User: The site on this target, acylphosphatase, combines exposed aromatic and aliphatic side chains on a helix with acidic residues and neighboring loops. How can a nanobody cover the greasy surface while accommodating the charges?

Target: MNEDVRLTAWVRGRVQGVGFRWFTRANALEIGGVVGFALNLDDGRVQVVAEGQRENCHRLLDWLRSADTPGRVDGVTEIWGTPRGGYEGFAIR

Starting nanobody: QLQLVESGGGLVQAGGSMRLSCAASRNLDDVAMGWHRQAPGKQRELVAKILLEYTLYADSVKGRFTISRDNTKNTVYLQMNSLKVEDTAVYYCAAFDLTTGQYYWGQGTQVTVSS

This is the structural model for those sequences.
């Protein structure tokens, strides 16, 4: 079995007030096996934290960079790490 | 279970308009709704999605297509204006139930745009 990973991504662009966190949650639930959250940051970015199998977290990252997101994504910066655990589902924060 | 039935497809001249409907068998309160299309020999692609008051569109249809819904009728619409021959495809209604994690698809409706 592959070990779970933690994806932390910061999304820049016109990504607040356009449903970005809601569509991120929907995509995470569609992928399945990914827990975490999406958070509006005070500087206008959206932070996305996802924990699960690397393959599934990478699918979520690919979606964040895709043309299928609401608003306009100007860039995504990501780091990968070890899961913290403790998440149930995928929340809007 | 959620059943989806598309209607409104058919033949239309380029530059014309058409409205697709997707009737759902229950309310759509916690459901992300969308339209996808598949042209012959091509992969199925996203056209539009609606979740709560938020919409998104594929770049190829922005400004020409509008997704909307009427929760009192459990129906989602796709208004297609300024149609082009390249819009010819089978259009599928899709639903993702956010509470159960289940995905549902309609059977599709053919849209043919003639020059």
């Amino acid at each position: 079995m592959n070990e779970d990973v933690r994806l932390t991504a910061w999304v820049r662009g016109r990504v607040q007030g356009v449903g970005f966190r809601w569509f991120t949650r929907a995509n995470a639930l569609e992928i399945g096996g990914v827990v975490g959250f999406a958070l509006n940051l005070d500087d206008g970015r959206v932070q996305v934290v996802a924990e699960g199998q690397r393959e599934n977290c990478h699918r979520l990252l690919d979606w964040l960079r895709s043309a299928d997101t609401p608003g306009r994504v100007d860039g995504v910066t990501e780091i990968w790490g070890t899961p913290r655990g403790g998440y149930e589902g995928f929340a809007i924060r | 279970q959620l059943q989806l039935v598309e209607s409104g497809g058919g033949l239309v001249q380029a530059g014309g308009s058409m409205r697709l409907s997707c009737a759902a068998s229950r309310n759509l309160d916690d459901v992300a709704m969308g339209w996808h299309r598949q042209a012959p020999g091509k992969q199925r692609e996203l056209v539009a999605k609606i979740l709560l008051e938020y919409t998104l569109y594929a770049d190829s249809v922005k400004g020409r297509f509008t997704i909307s819904r009427d929760n009192t009728k459990n129906t989602v619409y796709l208004q297609m204006n300024s149609l082009k021959v390249e819009d010819t495809a089978v259009y599928y209604c899709a639903a993702f139930d956010l509470t159960t994690g289940q995905y549902y698809w309609g059977q599709g409706t053919q849209v043919t745009v003639s020059s």

Advisor: None of these binders has been made or assayed; structures and binding effects alike are predictions. Numbering is sequential along each chain, not an antibody scheme.

The nanobody's CDR2 covers target helix residues W22 and F23 and the adjoining loops, while CDR3 meets A26, L29 and E30 farther along the helix. Framework L46 touches target D68. This design is our initial reference.

User: Binder L51 in CDR2 touches target W22 and F23, and L98 in CDR3 touches target A26 and L29. Does L51K with L98W reduce binding?

Advisor: Yes, predicted binding falls sharply, and no reliable pose emerges. Burying a charge against aromatic rings or crowding the helix could each be responsible.

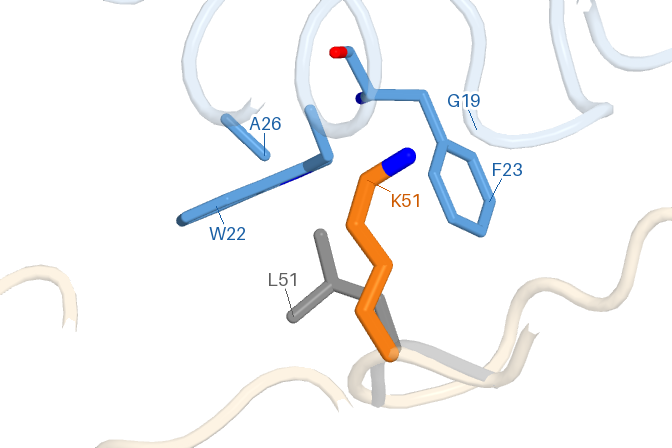
L51K laid onto the earlier pose, with the old side chain gray, the new one orange, and target G19, W22, F23 and A26 blue. Only one of the repeated predictions is pictured each time, with dashes for its possible hydrogen bonds; the discussion ignores those that don't recur across predictions.

User: In CDR2, Y54 rests on target V18, G19 and W22, while T55 grazes target P70. Does Y54W with T55K improve binding?

Advisor: No, modelled binding worsens. The pose is uncertain, and this round cannot separate the larger ring from the added charge.

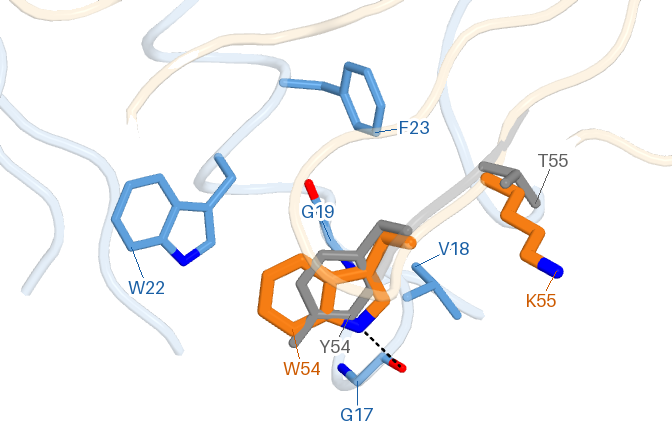
Y54W and T55K near target V18, G19, W22 and F23.

User: A32 in CDR1 has no lasting target contact. Is the binder improved by A32F?

Advisor: It appears not; predicted binding worsens. There is no dependable pose to inspect, but a phenyl ring may not fit where a methyl does.

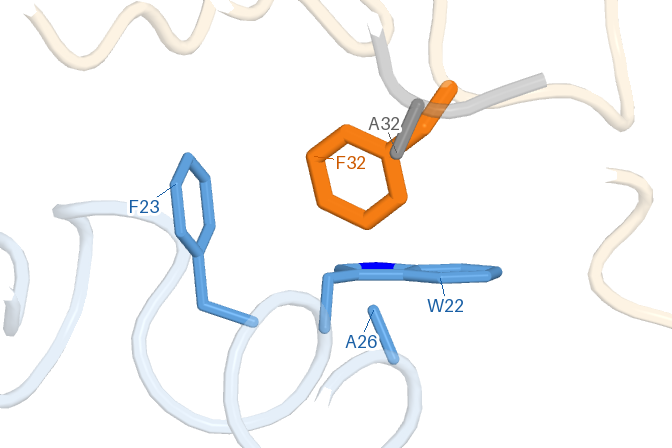
A32F near target W22, F23 and A26.

User: How should Y54V, which removes the ring lying on target V18, G19 and W22, rank against the reference?

Advisor: Far below it in predicted binding. Its placement is unresolved, though valine is probably too short to cover the same surface.

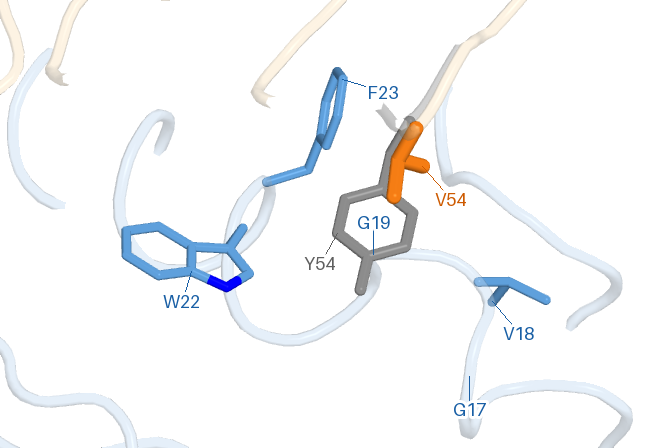
Y54V near target V18, G19, W22 and F23.

User: Should L98F, at the leucine touching target A26 and L29, go into affinity maturation?

Advisor: No, it is predicted to undermine binding. The new contacts are uncertain; a rigid ring may fit this helix face less well than leucine.

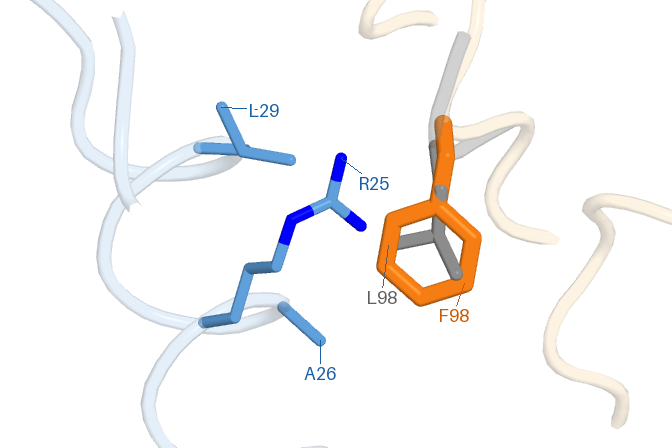
L98F near target R25, A26 and L29.

User: K49 in CDR2 touches target F23, and Y103 in CDR3 lies against target E30 and hydrogen-bonds to it. Does K49R with Y103K affect binding at all?

Advisor: Yes, it strengthens predicted binding, and this becomes the reference. R49 keeps the F23 contact and adds a salt bridge to target E30, which K103 touches without the old hydrogen bond. More positive charge around that carboxylate plausibly helps, but neither substitution can be credited alone.

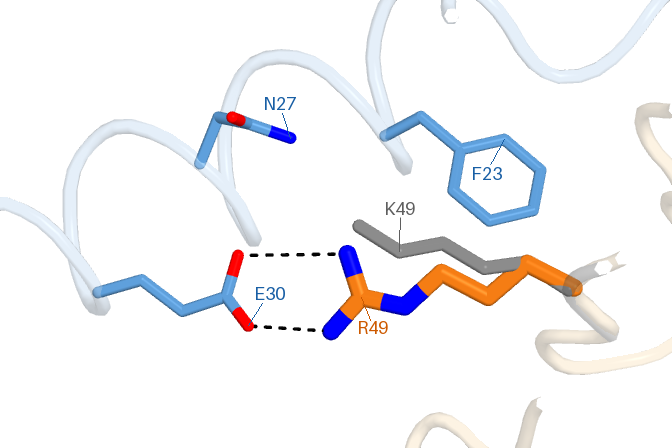
K49R near target F23, N27 and E30.

User: R49K replaces that bridging arginine, and Q102E changes a CDR3 residue with no stable target contact. Does the pair reduce binding?

Advisor: No, computed binding holds, and the reference stays. K49 keeps target F23 but loses the bridge, and E102 remains uninvolved. Binder K103 now bridges to target E30, perhaps compensating.

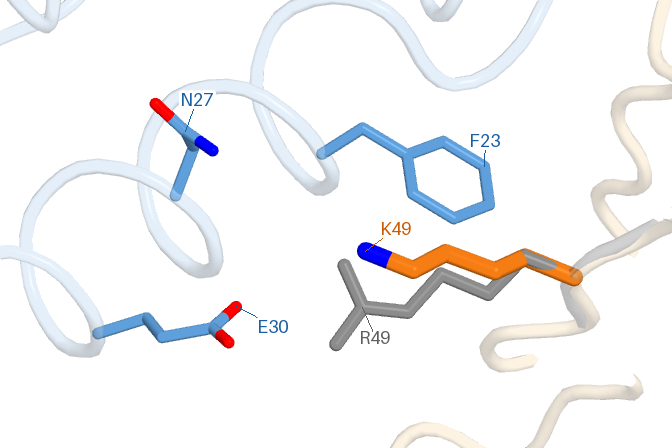
R49K near target F23, N27 and E30.

User: Binder Y54 still covers target V18, G19 and W22. Does Y54V improve binding in this background?

Advisor: No, predicted binding is far worse, again without a settled pose. The changes around target E30 apparently cannot make up for the missing ring.

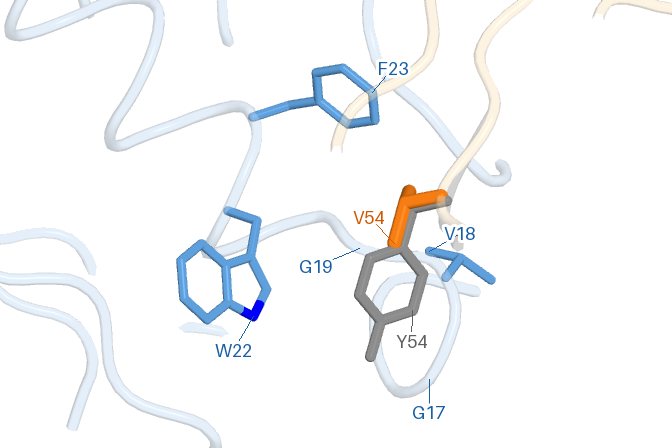
Y54V laid onto the earlier pose, near target V18, G19, W22 and F23.

User: G101 in CDR3 makes no consistent target contact. Is the binder improved by G101L?

Advisor: It appears so, by a large predicted margin, and the substitution joins the reference. L101 reaches target L29, probably extending the hydrophobic interface where glycine has no side chain to offer.

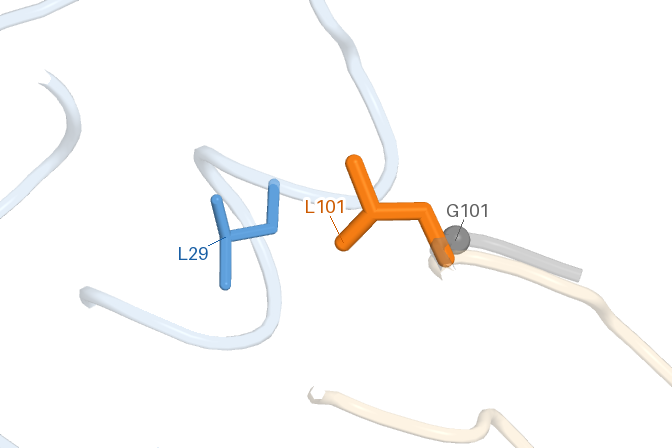
G101L near target L29.

User: Where should Y54S rank, with serine replacing the tyrosine on target V18, G19 and W22?

Advisor: Far below the reference in modelled binding, with no trustworthy pose. Serine retains a hydroxyl, which suggests that this group is insufficient without the ring's reach and surface.

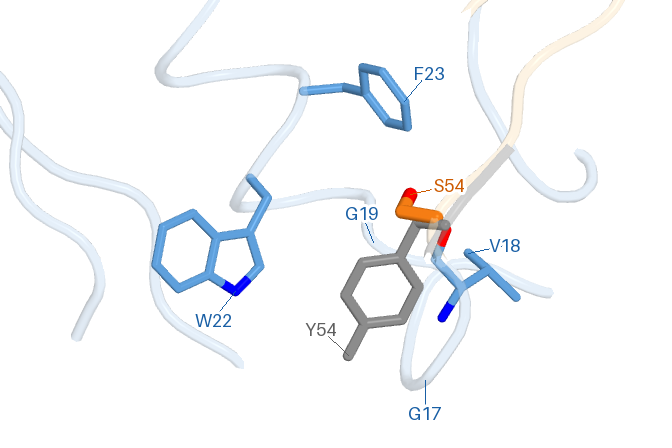
Y54S laid onto the earlier pose, near target V18, G19, W22 and F23.

User: Binder R49 touches target F23 and pairs with E30. Should R49K alone go into affinity maturation?

Advisor: It is optional; predicted binding seems unaffected, and the reference keeps arginine. Lysine retains the F23 contact without the salt bridge, so that bridge seems dispensable.

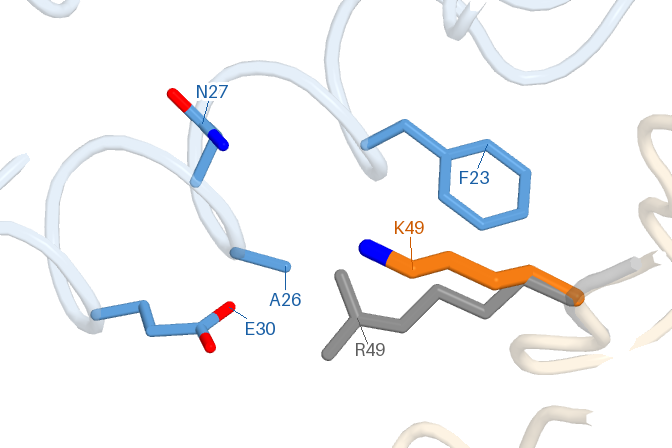
R49K near target F23, A26, N27 and E30.

User: Binder L51 sits against target W22 and F23. Does L51F do anything to binding?

Advisor: Yes, it greatly weakens predicted binding. The variant cannot be placed reliably, but the space beside those rings may be too tight for another. Aromatic neighbors do not necessarily call for an aromatic partner.

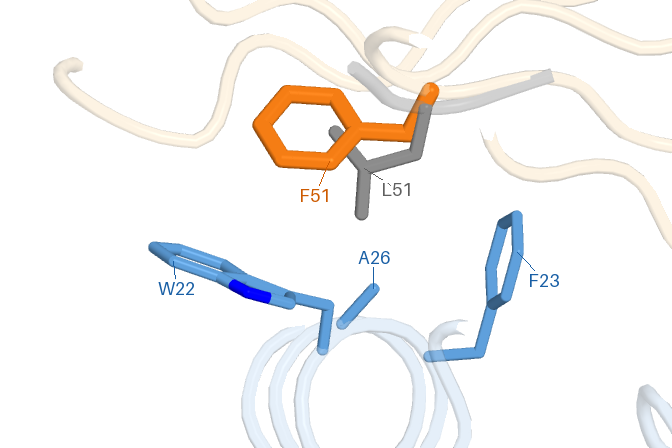
L51F near target W22, F23 and A26.

User: Does Y54L, at the tyrosine covering target V18, G19 and W22, reduce binding?

Advisor: Yes, computed binding drops. L54 touches target G19, W22 and F23 but misses V18, and binder L56 loses target D68 and T69. Leucine seems to seat CDR2 differently, at the expense of contacts with both target loops.

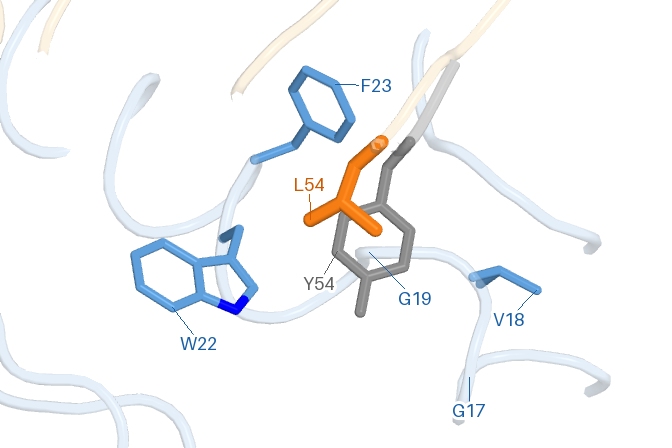
Y54L near target V18, G19, W22 and F23.

User: T99 in CDR3 has no persistent target contact. Does T99V improve binding?

Advisor: No, it is predicted to be roughly neutral and is not carried forward. Valine also stays off the target, so trading a hydroxyl for a methyl probably matters little.

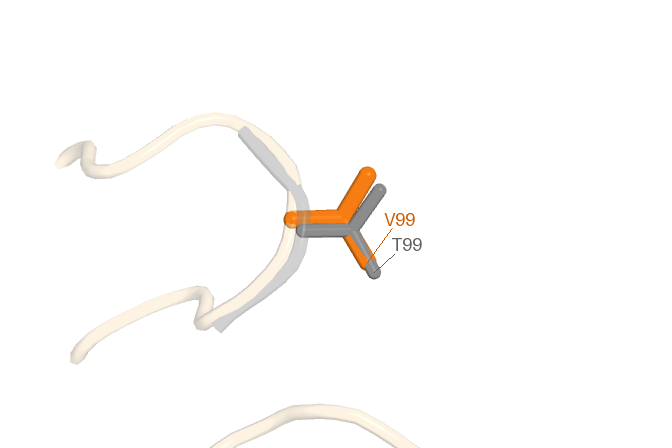
T99V, with no target residue close enough to be drawn.

User: D30 in CDR1 also lacks a regular partner on the target. Is the binder improved by D30L?

Advisor: It appears so; modelled binding improves, making this the reference. L30 meets target W22, while binder L98 picks up W22 and regains target L29. Replacing a carboxylate with leucine likely gives the tryptophan a more complete nonpolar surround.

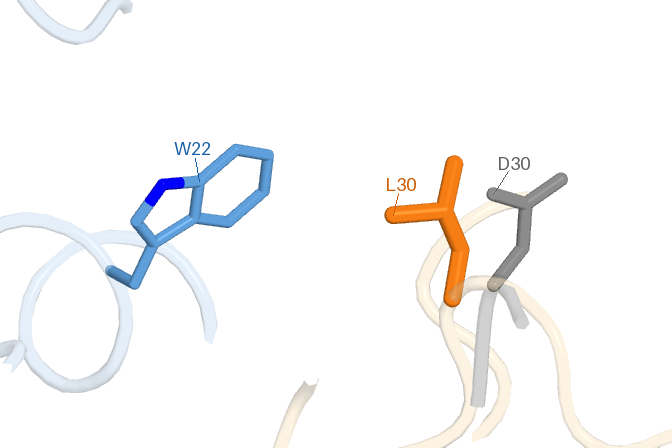
D30L near target W22.

User: In CDR3, F96 touches target L29 and E30, and L98 now touches target W22, A26 and L29. How should F96H with L98I rank?

Advisor: Far below the reference in predicted binding, with the pose left in doubt. Histidine is more polar and isoleucine branches closer to the backbone, so either could disturb packing along the helix.

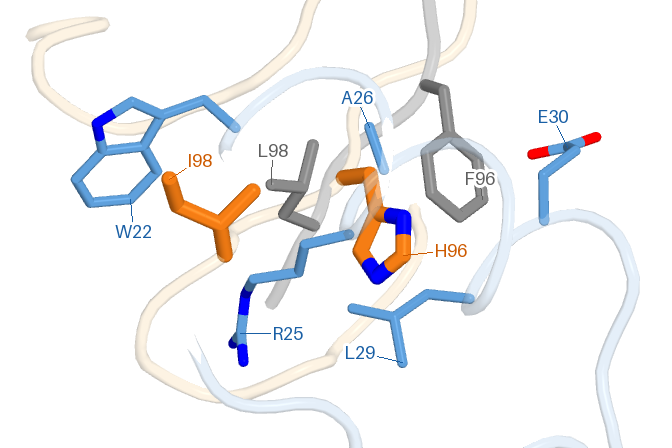
F96H and L98I near target W22, R25, A26, L29 and E30.

User: Binder R49 contacts target F23 and E30, while L56 in CDR2 spans target F23, D68, T69 and P70. Should R49K with L56I go into affinity maturation?

Advisor: It is optional; expected binding is about the same, and the reference stands. K49 loses the bridge, I56 keeps leucine's partners, and binder Y54 gains target F23. This spot seems to tolerate either branching pattern.

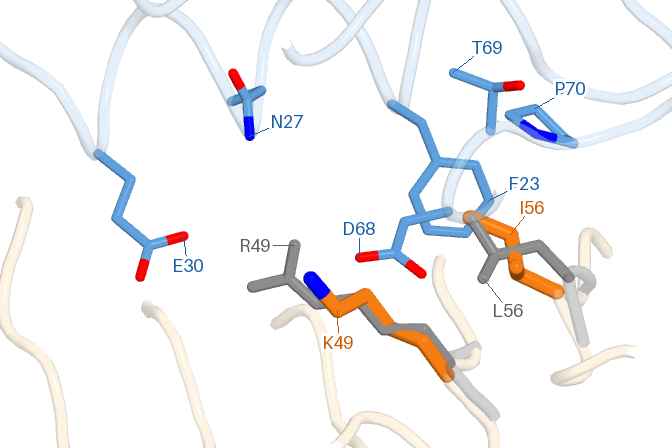
R49K and L56I near target F23, E30, D68, T69 and P70.

User: Does R49K by itself, at the arginine on target F23 and E30, do anything to the current reference?

Advisor: Not really; the prediction is neutral, and R49 stays. Lysine again keeps F23 without the bridge. Binder Y54 gains target F23 here too, so that shift does not require L56I.

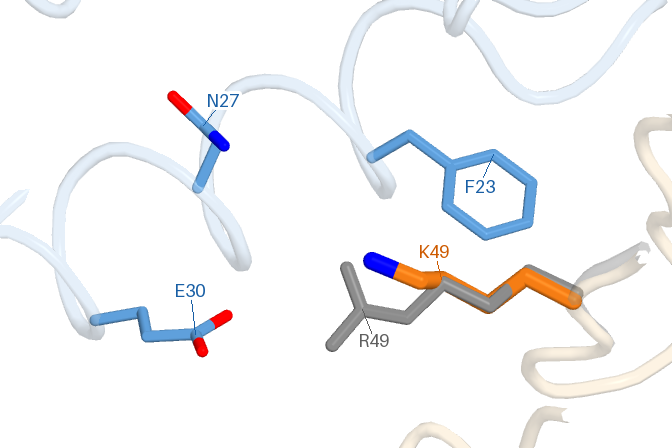
R49K near target F23, N27 and E30.

User: Does Y54I, replacing the ring against target V18, G19 and W22, reduce binding?

Advisor: Yes, predicted binding falls steeply. I54 touches target V18, G19 and F23 but loses W22, and binder L98 loses target L29. Hydrophobicity alone apparently cannot replace tyrosine's long, flat shape.

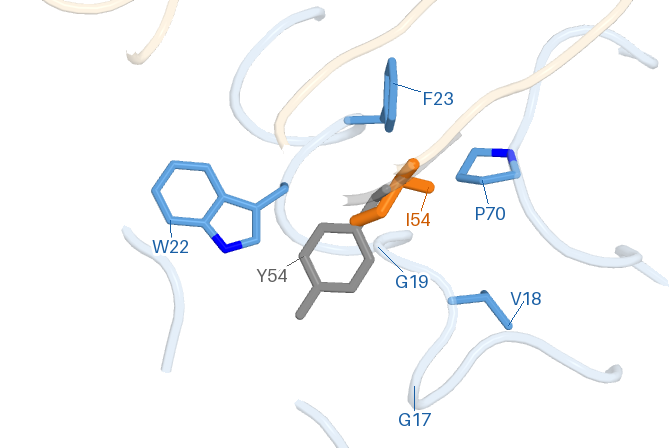
Y54I near target V18, G19, W22, F23 and P70.

User: Which design ranks best overall?

Advisor: The one carrying D30L, K49R, G101L and Y103K. Its predicted binding is far better than the starting design's, and in its confidently modelled interface both R49 and K103 form salt bridges with target E30.

Its sequence: QLQLVESGGGLVQAGGSMRLSCAASRNLDLVAMGWHRQAPGKQRELVARILLEYTLYADSVKGRFTISRDNTKNTVYLQMNSLKVEDTAVYYCAAFDLTTLQKYWGQGTQVTVSS

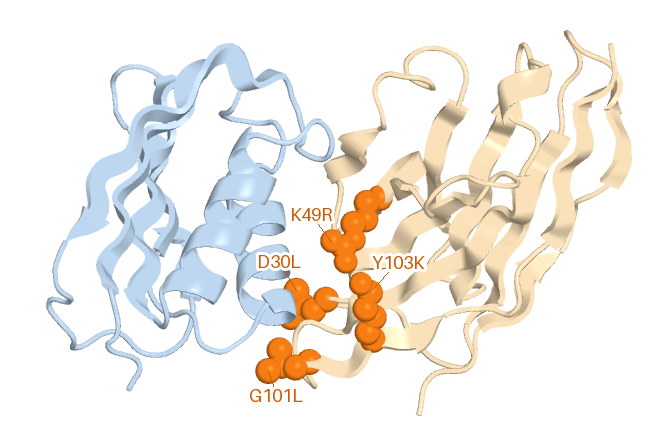
The final complex, with the target pale blue, the binder pale orange, and side chains that differ from the start as orange spheres.

User: What does this target want from a binder?

Advisor: The predictions favor closely fitted hydrophobic cover over target W22, F23, A26 and L29. In the binder, that means tyrosine at 54, where valine, serine, leucine and isoleucine all fall short, and leucine at 51 and 98. Leucines at 30 and 101 extend the cover over target W22 and L29. Binder L46, L52 and F96 also line the interface, though their individual contributions are not isolated, and position 56 appears to accept leucine or isoleucine.

Near target E30, the predictions favor positive side chains, with lysine at binder 103 and either arginine or lysine at 49. They disfavor phenylalanine at binder 32, 51 or 98, as well as the pairs L51K with L98W, Y54W with T55K, and F96H with L98I. The favored pattern preserves the shapes of the central side chains and adds nonpolar contact at the edges.